The starting design is a 66-residue helical minibinder set against a DUF4865 family protein from Luteimonas fraxinea. No binder described here has been made or assayed, and all structures and effects on binding are predictions.

Target sequence: MLVTHYAIPLADAQLAEIRERIRVIGPDFDVLPGLAAKLFLLASDTPCYALYYLWRTPDALHDFLDGPRFAALCERFGRPELTHYLTRAPVLPFVPGQRLDIAPSTGTPIAGDVLLDDLRLGGRTTLRSAAHGRFEVVYVAGSHNLPATLS

Starting binder sequence: MPSEEEERERRERRRRLRELRREVRQILRAVSGGSPRFWEFIRDARNAVRRLDEELGDEDDEEDLR

Here is the predicted structure of the unmutated complex.
């Protein structure tokens, strides 16, 4: 599956504002066509807002990049540099409140790891749940958040 | 002396890169969009295939034919 990532450096004063933004806009991505999942990540040490998108198809990425939500992001934060990866992961198996280490891959993967292969051939990156990981998972968008429609 | 572990890691890396090339080729065949922002992605994907062809194409994996 295709992954898109970008990160936005923050000032300390912006952390509360961005957390509120995630709360307000995060659910909108639960229904975004062709998006399997989106991680909304926040780091408070060197403040950073980081996003990981898991796309079902390349056309879904195309439509997002040409769509109003990416335009609004660019208007608010400037156009970030996008990094694209490929992964075998069918889901992003993280939940709000977990912390993640994000680092160059080393050793044998463990259960729950998400492995990303960089399209610029820069190597492999691991997303791993870790108690002291730099990034907090603030929200995870996807259809798993939607109520069952059967009654 | 190169260890058996180093040889295994080299083979695993090469296998991973062949899989990556195959997946990127599949993406390029499936693409229907043309926006300027999406063309940056397409450029990166095409460059990846070119670089992987340079690394892998001269070293056909004869082991896959056995």
């Amino acid at each position: 599956m295709l992954v898109t990532h970008y990160a936005i450096p923050l000032a300390d004063a912006q952390l509360a504002e961005i957390r509120e933004r995630i709360r307000v806009i995060g659910p909108d991505f639960d229904v975004l066509p062709g998006l399997a999942a989106k991680l909304f990540l926040l780091a408070s040490d060197t403040p950073c807002y980081a996003l990981y998108y898991l796309w079902r198809t390349p056309d879904a990425l195309h439509d997002f990049l040409d769509g109003p939500r990416f335009a609004a992001l660019c208007e608010r934060f400037g156009r970030p540099e996008l990094t694209h990866y490929l992964t075998r992961a069918p889901v992003l198996p993280f939940v709000p409140g977990q912390r993640l280490d994000i680092a160059p891959s080393t050793g044998t993967p463990i259960a729950g790891d998400v492995l990303l292969d960089d399209l610029r051939l820069g190597g492999r990156t691991t997303l791993r749940s870790a108690a002291h990981g730099r990034f907090e998972v603030v929200y995870v968008a996807g259809s798993h958040n939607l109520p069952a429609t059967l009654s | 002396m190169p260890s058996e572990e180093e040889e295994r890691e080299r083979r695993e890396r090469r296998r991973r890169l062949r899989e990556l090339r195959r997946e990127v080729r599949q993406i390029l065949r499936a693409v229907s969009g043309g926006s300027p922002r999406f063309w940056e992605f397409i450029r990166d994907a095409r460059n990846a295939v070119r670089r992987l062809d340079e690394e892998l194409g001269d070293e056909d994996d004869e082991e896959d034919l056995r």

The binder meets the target through its first two helices and the loop between them. On helix 1, L20 and I27 rest against target L86, R16 pairs with target D117, and E19 and E23 pair with target R88. The loop passes target P58 and H62.

On helix 2, F38 lies against target P58, L61 and H62, and F41 sits among target L2, L61, H84 and L119. Binder E40 and D44 form salt bridges with target R79 and R120, respectively, while R51 and L52 reach target L121.

Each candidate is compared with the template, the best design up to that point. Swaps always refer to binder residues.

## Candidate 1

With E19D/A30Y/E40W, the binder is far less likely to bind, by the model. No reliable placement emerges, so the new contacts are unknown. The swaps shorten the helix 1 acid that pairs with target R88, add a ring at previously unengaged position 30, and remove the helix 2 charge facing target R79. Their effects cannot be separated.

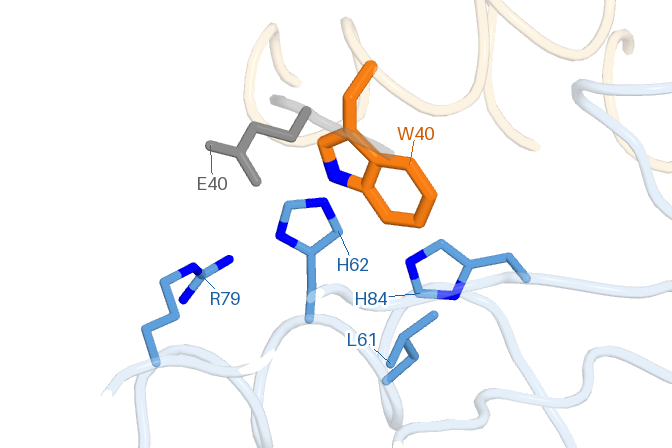
E40W near target L61, H62, R79 and H84, with the old side chain gray, the new one orange and target residues blue. The close-ups each come from a single predicted structure, whose polar contacts are dashed; some don't hold up in repeat predictions, and the text doesn't count them.

## Candidate 2

A30S/V31I/A48S ranks lower than the template. On helix 2, S48 gains a hydrogen bond to the backbone of target L119 and leans on target L121, and binder V24 also reaches L119. However, S30 and I31 only graze target P58, where V31 made firm contact. Binder E23 also loses target R88, and R37 loses target F70. These losses may outweigh the gains.

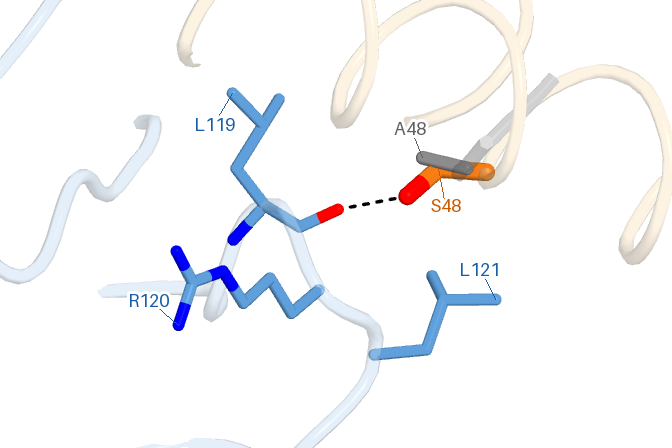
A48S beside target L119, R120 and L121.

## Candidate 3

The modelled interface deteriorates sharply with R37F/F38Y/E40T, and the binder's position becomes uncertain. All three swaps fall early in helix 2. They replace the arginine lying along target L65 and F70, add a hydroxyl to the ring against target L61, and remove the acid paired with target R79. Burying that hydroxyl or losing the salt bridge could each be costly.

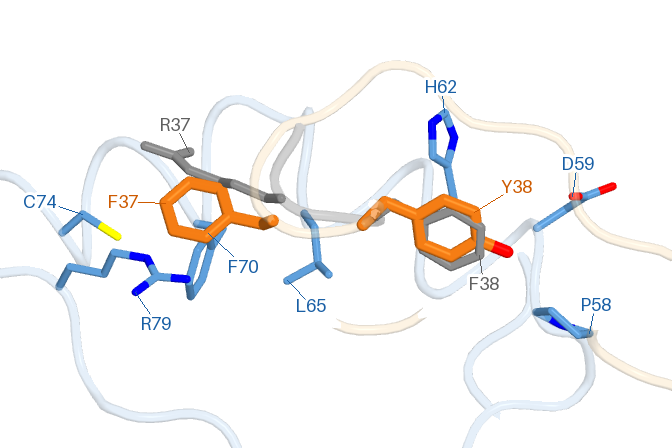
R37F/F38Y with target P58, D59, H62, L65, F70, C74 and R79.

## Candidate 4

A48L alone ranks far lower, with no dependable docking arrangement. The original alanine on helix 2 just brushes target L119 and L121. Leucine matches these neighbors chemically, so the likely problem is room. The smaller serine of candidate 2 is accommodated here, although that candidate also ranks below the template.

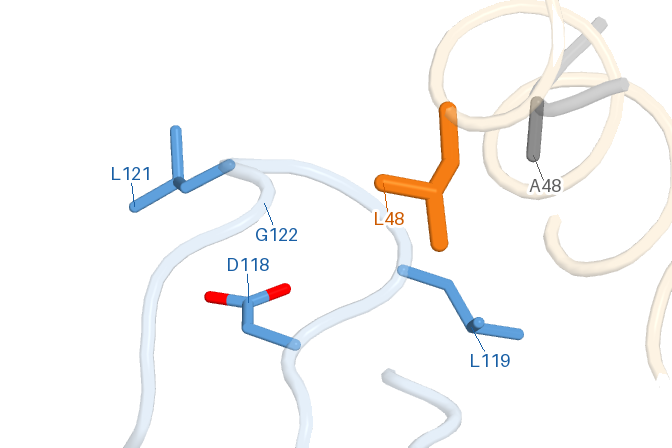
A48L among target D118, L119, L121 and G122.

## Candidate 5

D44W makes binding much less likely, by the model, which no longer settles on a complex. In the template, this helix 2 aspartate lies against target R120 and forms a salt bridge with it. Tryptophan removes the charge and adds a bulky ring, either of which could disrupt the fit.

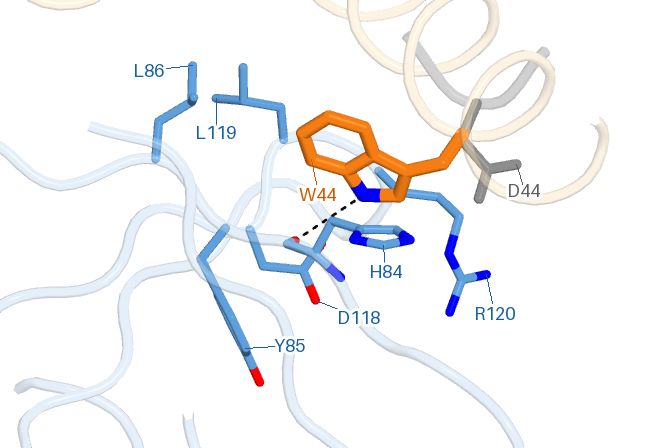
D44W with target H84, Y85, L86, D118, L119 and R120.

## Candidate 6

R16E/L20I/E23S, all on helix 1, ranks far below the template. E16 pairs with target R124 but gives up the salt bridge to target D117. I20 stays against D117 while losing target L86, which binder I27 also leaves. S23 merely skims L86 and has no charge to offer target R88. The new ion pair apparently cannot compensate for this loosening along the helix.

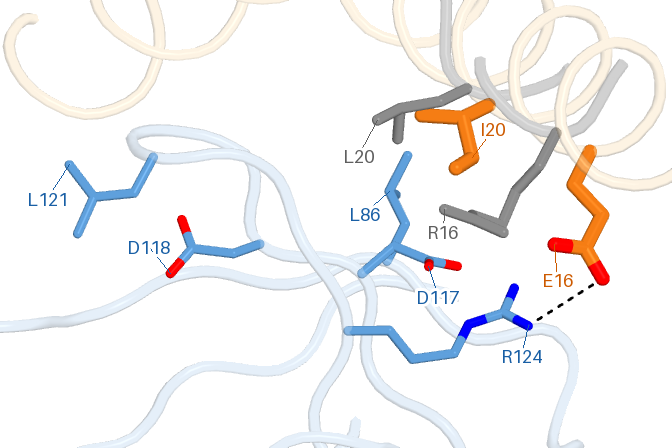
L20I and R16E with target L86, D117, D118, L121 and R124.

## Candidate 7

G34S leaves the ranking essentially unchanged. Serine, like glycine, makes only glancing contact with target H62 from the loop. Binder S35 loses its backbone hydrogen bond to H62, and F41 loses contact with target L61, without evident cost. The swap is not carried forward.

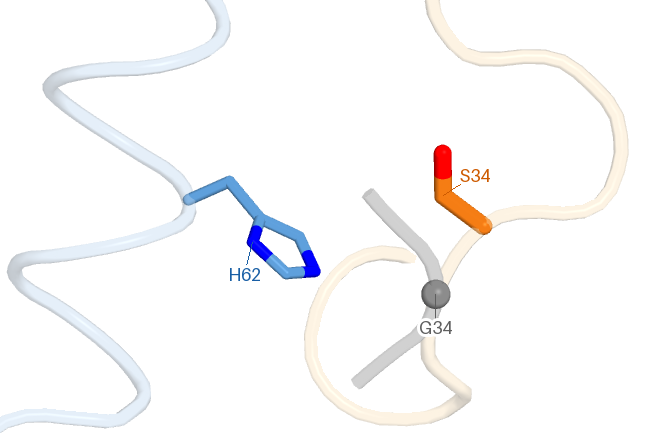
G34S next to target H62.

## Candidate 8

With V31Y/G33M/F38W, the modelled interface deteriorates. In the loop, Y31 keeps target P58 and adds a hydrogen bond to target D59, while M33 remains at the fringe of target H62. W38 retains the neighbors of F38. Elsewhere, binder E23, I27 and S35 lose their links to target R88, L86 and H62, respectively, suggesting that the added bulk shifts the binder.

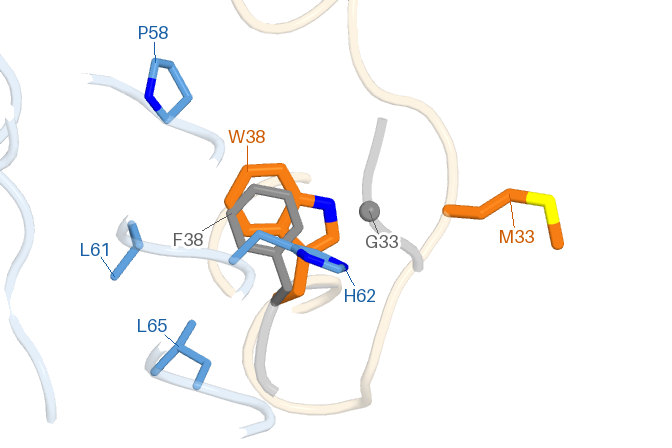
F38W and G33M with target P58, L61, H62 and L65.

## Candidate 9

A binder carrying L20A is far less likely to bind, by the model, and cannot be placed with confidence. L20 extends from helix 1 to target L86 and D117. Alanine is probably too short to cover that surface. The swap changes no charge, which points to hydrophobic packing as this position's contribution.

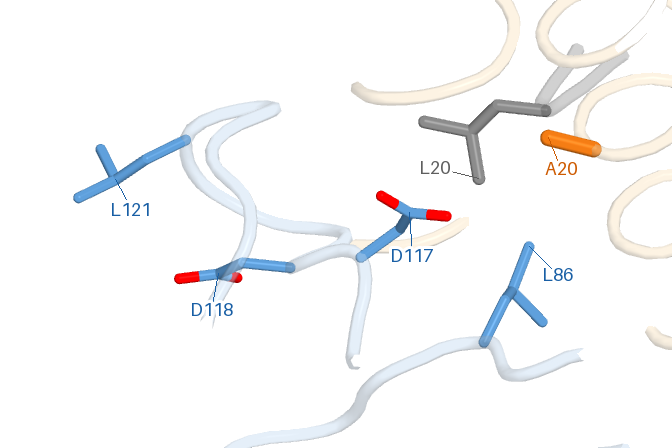
L20A facing target L86, D117, D118 and L121.

## Candidate 10

R37Y ranks lower. The tyrosine preserves contact with target L65 and F70, and it replaces a like-charge approach to target R79 with packing and a hydrogen bond. These changes look favorable, so the contacts do not explain the result.

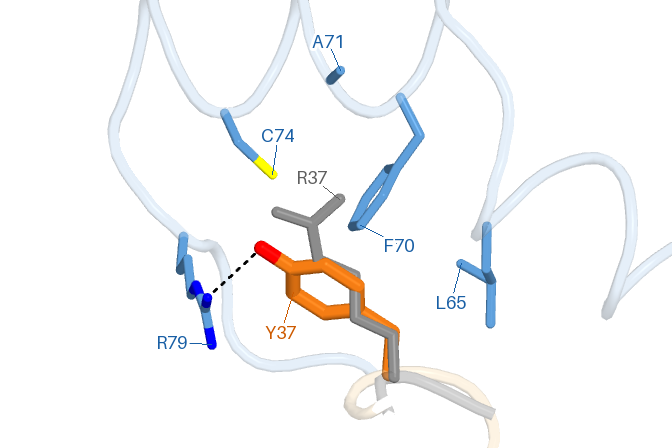
R37Y with target L65, F70, A71, C74 and R79.

## Candidate 11

F41W causes a large deterioration in the modelled interface, leaving no trustworthy pose. F41 projects from helix 2 into a mostly hydrophobic pocket formed by target L2, L61, H84 and L119. Tryptophan is also aromatic, but its larger ring system probably exceeds the available space.

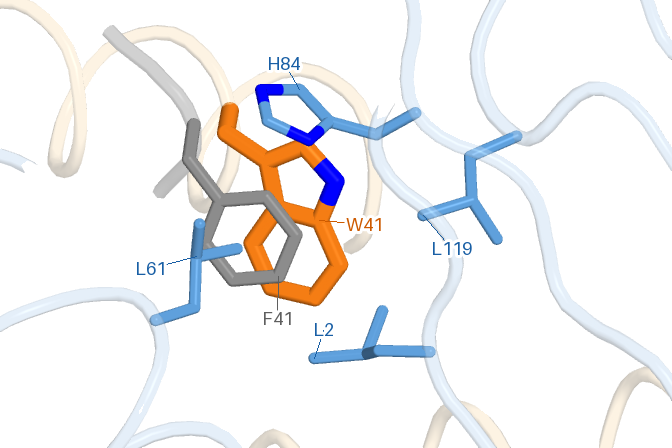
F41W amid target L2, L61, H84 and L119.

## Candidate 12

A30E/S32T/D44E ranks higher and becomes the template. E30 reaches target P58, with which alanine had no stable contact, while T32 stays unengaged in the loop. E44 keeps the salt bridge to target R120, and its longer side chain also meets target L119.

Binder V24 gains contact with L119 too, and R37 forms a hydrogen bond to the backbone of target L65, although E23 loses target R88. The extra reach of the glutamates is a plausible benefit, but no swap is isolated.

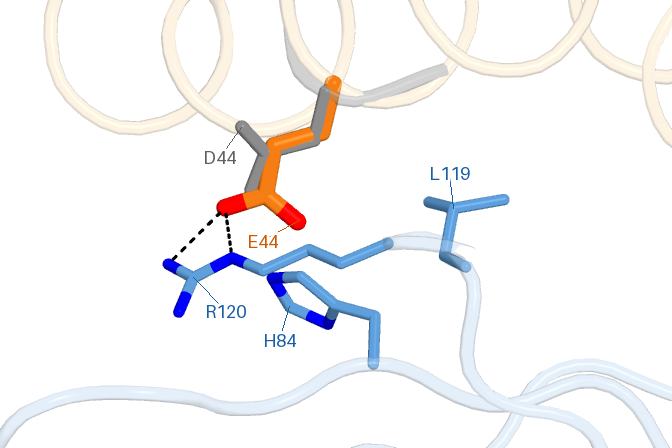
D44E with target H84, L119 and R120.

## Candidate 13

Against the new template, E44D/A45Y/R51E ranks far lower and yields no credible complex. Along helix 2, the swaps shorten the acid at target R120, put a large ring where alanine just reaches target L119, and reverse the charge of the residue that bonds to the R120 backbone. Because the starting design docks with D44, crowding at position 45 or the loss of R51 seems the likelier cause.

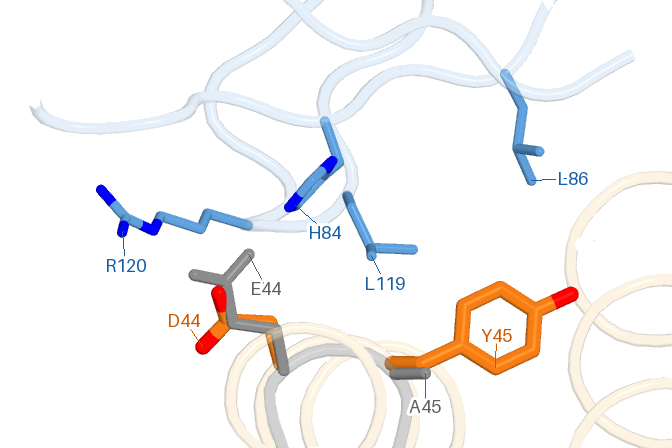
E44D and A45Y, overlaid on the earlier design's pose, with target H84, L86, L119 and R120.

## Candidate 14

By the model, L52E is much less likely to bind, and its orientation on the target is unresolved. L52 on helix 2 makes a leucine-to-leucine contact with target L121. A carboxylate against that nonpolar side chain would shed water without gaining a partner, which may account for the drop.

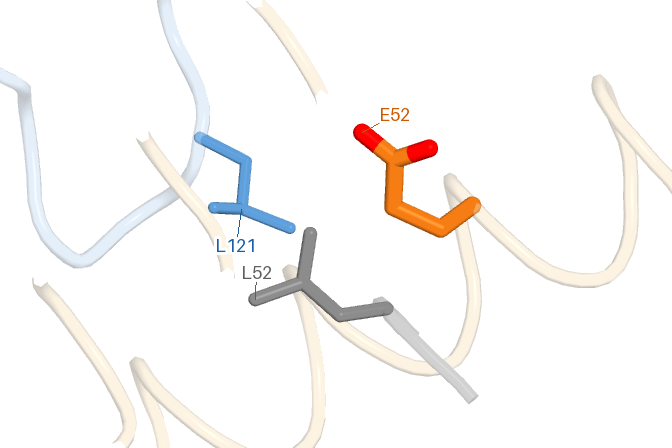
L52E, overlaid on the earlier design's pose, beside target L121.

## Candidate 15

E19A/D60E/E62L ranks about level with the template, which is retained. Alanine gives up the salt bridge between E19 and target R88, and the helix 3 positions make no lasting target contact before or after. That salt bridge therefore appears dispensable in this setting.

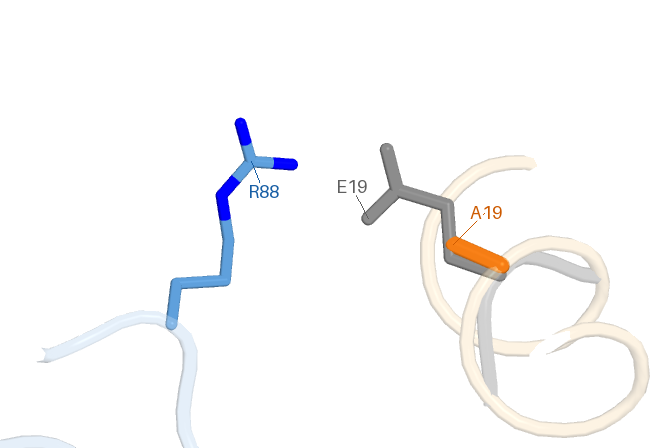
E19A opposite target R88.

## Candidate 16

The modelled interface deteriorates greatly with R16D. Aspartate forms salt bridges with target R88 and R124 but abandons target D117. Binder R51 gains a hydrogen bond to the backbone of target L119, yet V24 loses L119, S35 loses its backbone bond to target H62, and E44 loses its salt bridge to target R120.

Both acids tried at position 16 occur in much lower-ranking candidates. Arginine's pairing with target D117 may help align the whole binder, despite the like charge of nearby R124.

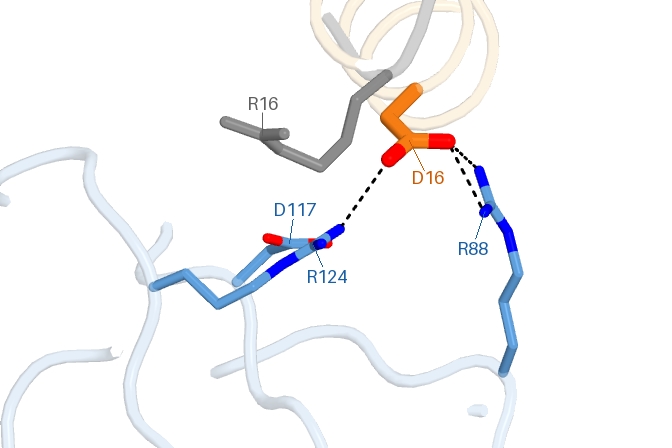
R16D with target R88, D117 and R124.

## Candidate 17

I27E ranks far below the template, and no convincing bound arrangement is found. The helix 1 isoleucine spans target P58 and L86, both nonpolar. As with L52E, the probable cost is a charge placed where the target offers hydrocarbon.

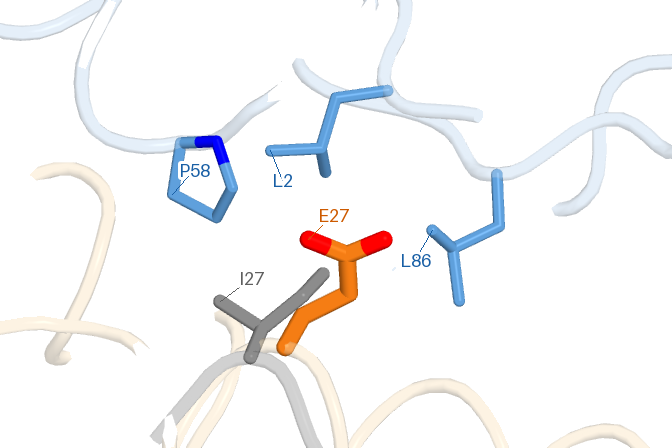
I27E facing target L2, P58 and L86.

## Candidate 18

V31A is more likely to bind, by the model, and becomes the template. Alanine maintains contact with target P58, and the backbone of binder G33 gains a hydrogen bond to target D59. The smaller side chain may let the loop settle closer. This is consistent with the lower ranks of the candidates carrying I31 or Y31, although both include other swaps.

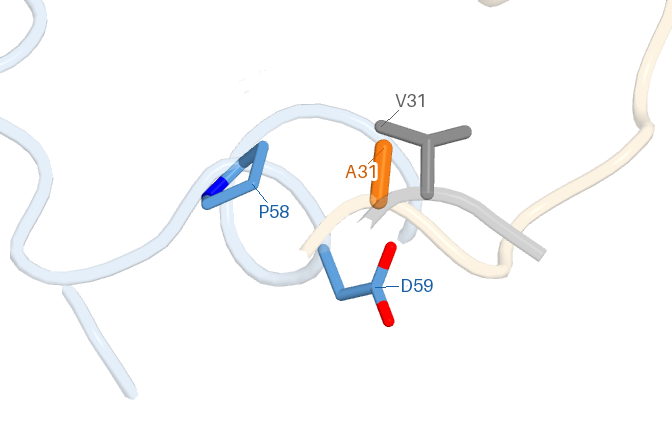
V31A beside target P58 and D59.

## Candidate 19

D60E leaves the modelled interface about as it was, and the template stands. Neither acid engages the target from helix 3, so a longer side chain has little to act on, in agreement with candidate 15.

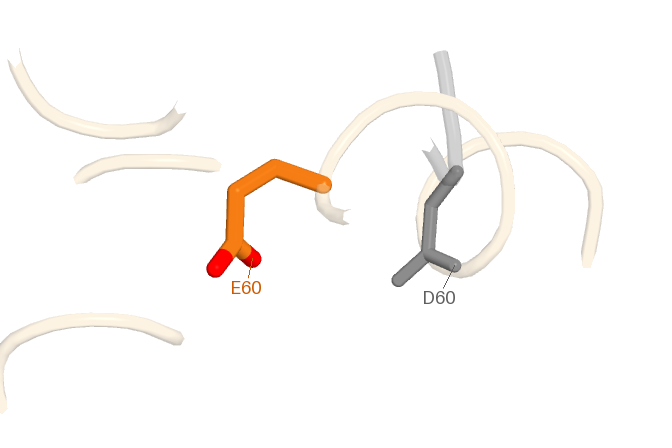
D60E, with no target residue near enough to be drawn.

## The final design and what the target favors

The best design is candidate 18, which carries A30E/V31A/S32T/D44E relative to the start. It ranks far higher than the starting design, and its interface is predicted with confidence. In this model the binder loop is well engaged, with T32 and G33 hydrogen bonding to target D59, and S35 to target H62.

Final binder sequence: MPSEEEERERRERRRRLRELRREVRQILREATGGSPRFWEFIREARNAVRRLDEELGDEDDEEDLR

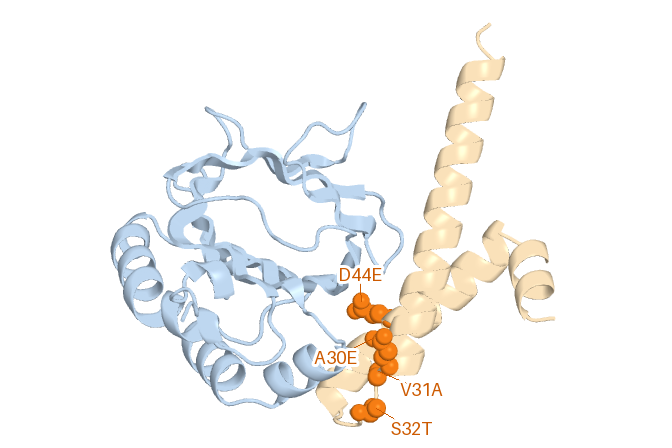
The final complex, with the target pale blue, the binder pale orange and side chains that differ from the start as orange spheres.

The predictions favor a closely fitted hydrophobic center. On the binder, this means leucine at 20 and isoleucine at 27 over target L86, phenylalanine at 41 in the pocket of target L2, L61, H84 and L119, and leucine at 52 against target L121. F38 completes this surface, though its replacements appear only alongside other swaps. Small side chains are preferred at 31, beside target P58, and at 48, beside target L119.

Around that center, the model favors arginine at binder position 16 for target D117, an acid at 44 for target R120, and arginine over tyrosine at 37. The best design has glutamate at both 30 and 44, which arrive together with T32, and keeps E40 and R51, whose separate contributions are untested. Binder positions 19, 34, 60 and 62 appear tolerant of the swaps tried.

The changes to avoid, by these predictions, are added bulk at binder positions 41 and 48, tryptophan at 44, truncation at 20, and acids at 16, 27 or 52. A new hydrogen bond or salt bridge is not sufficient grounds for a swap, since several candidates gain one and still rank lower.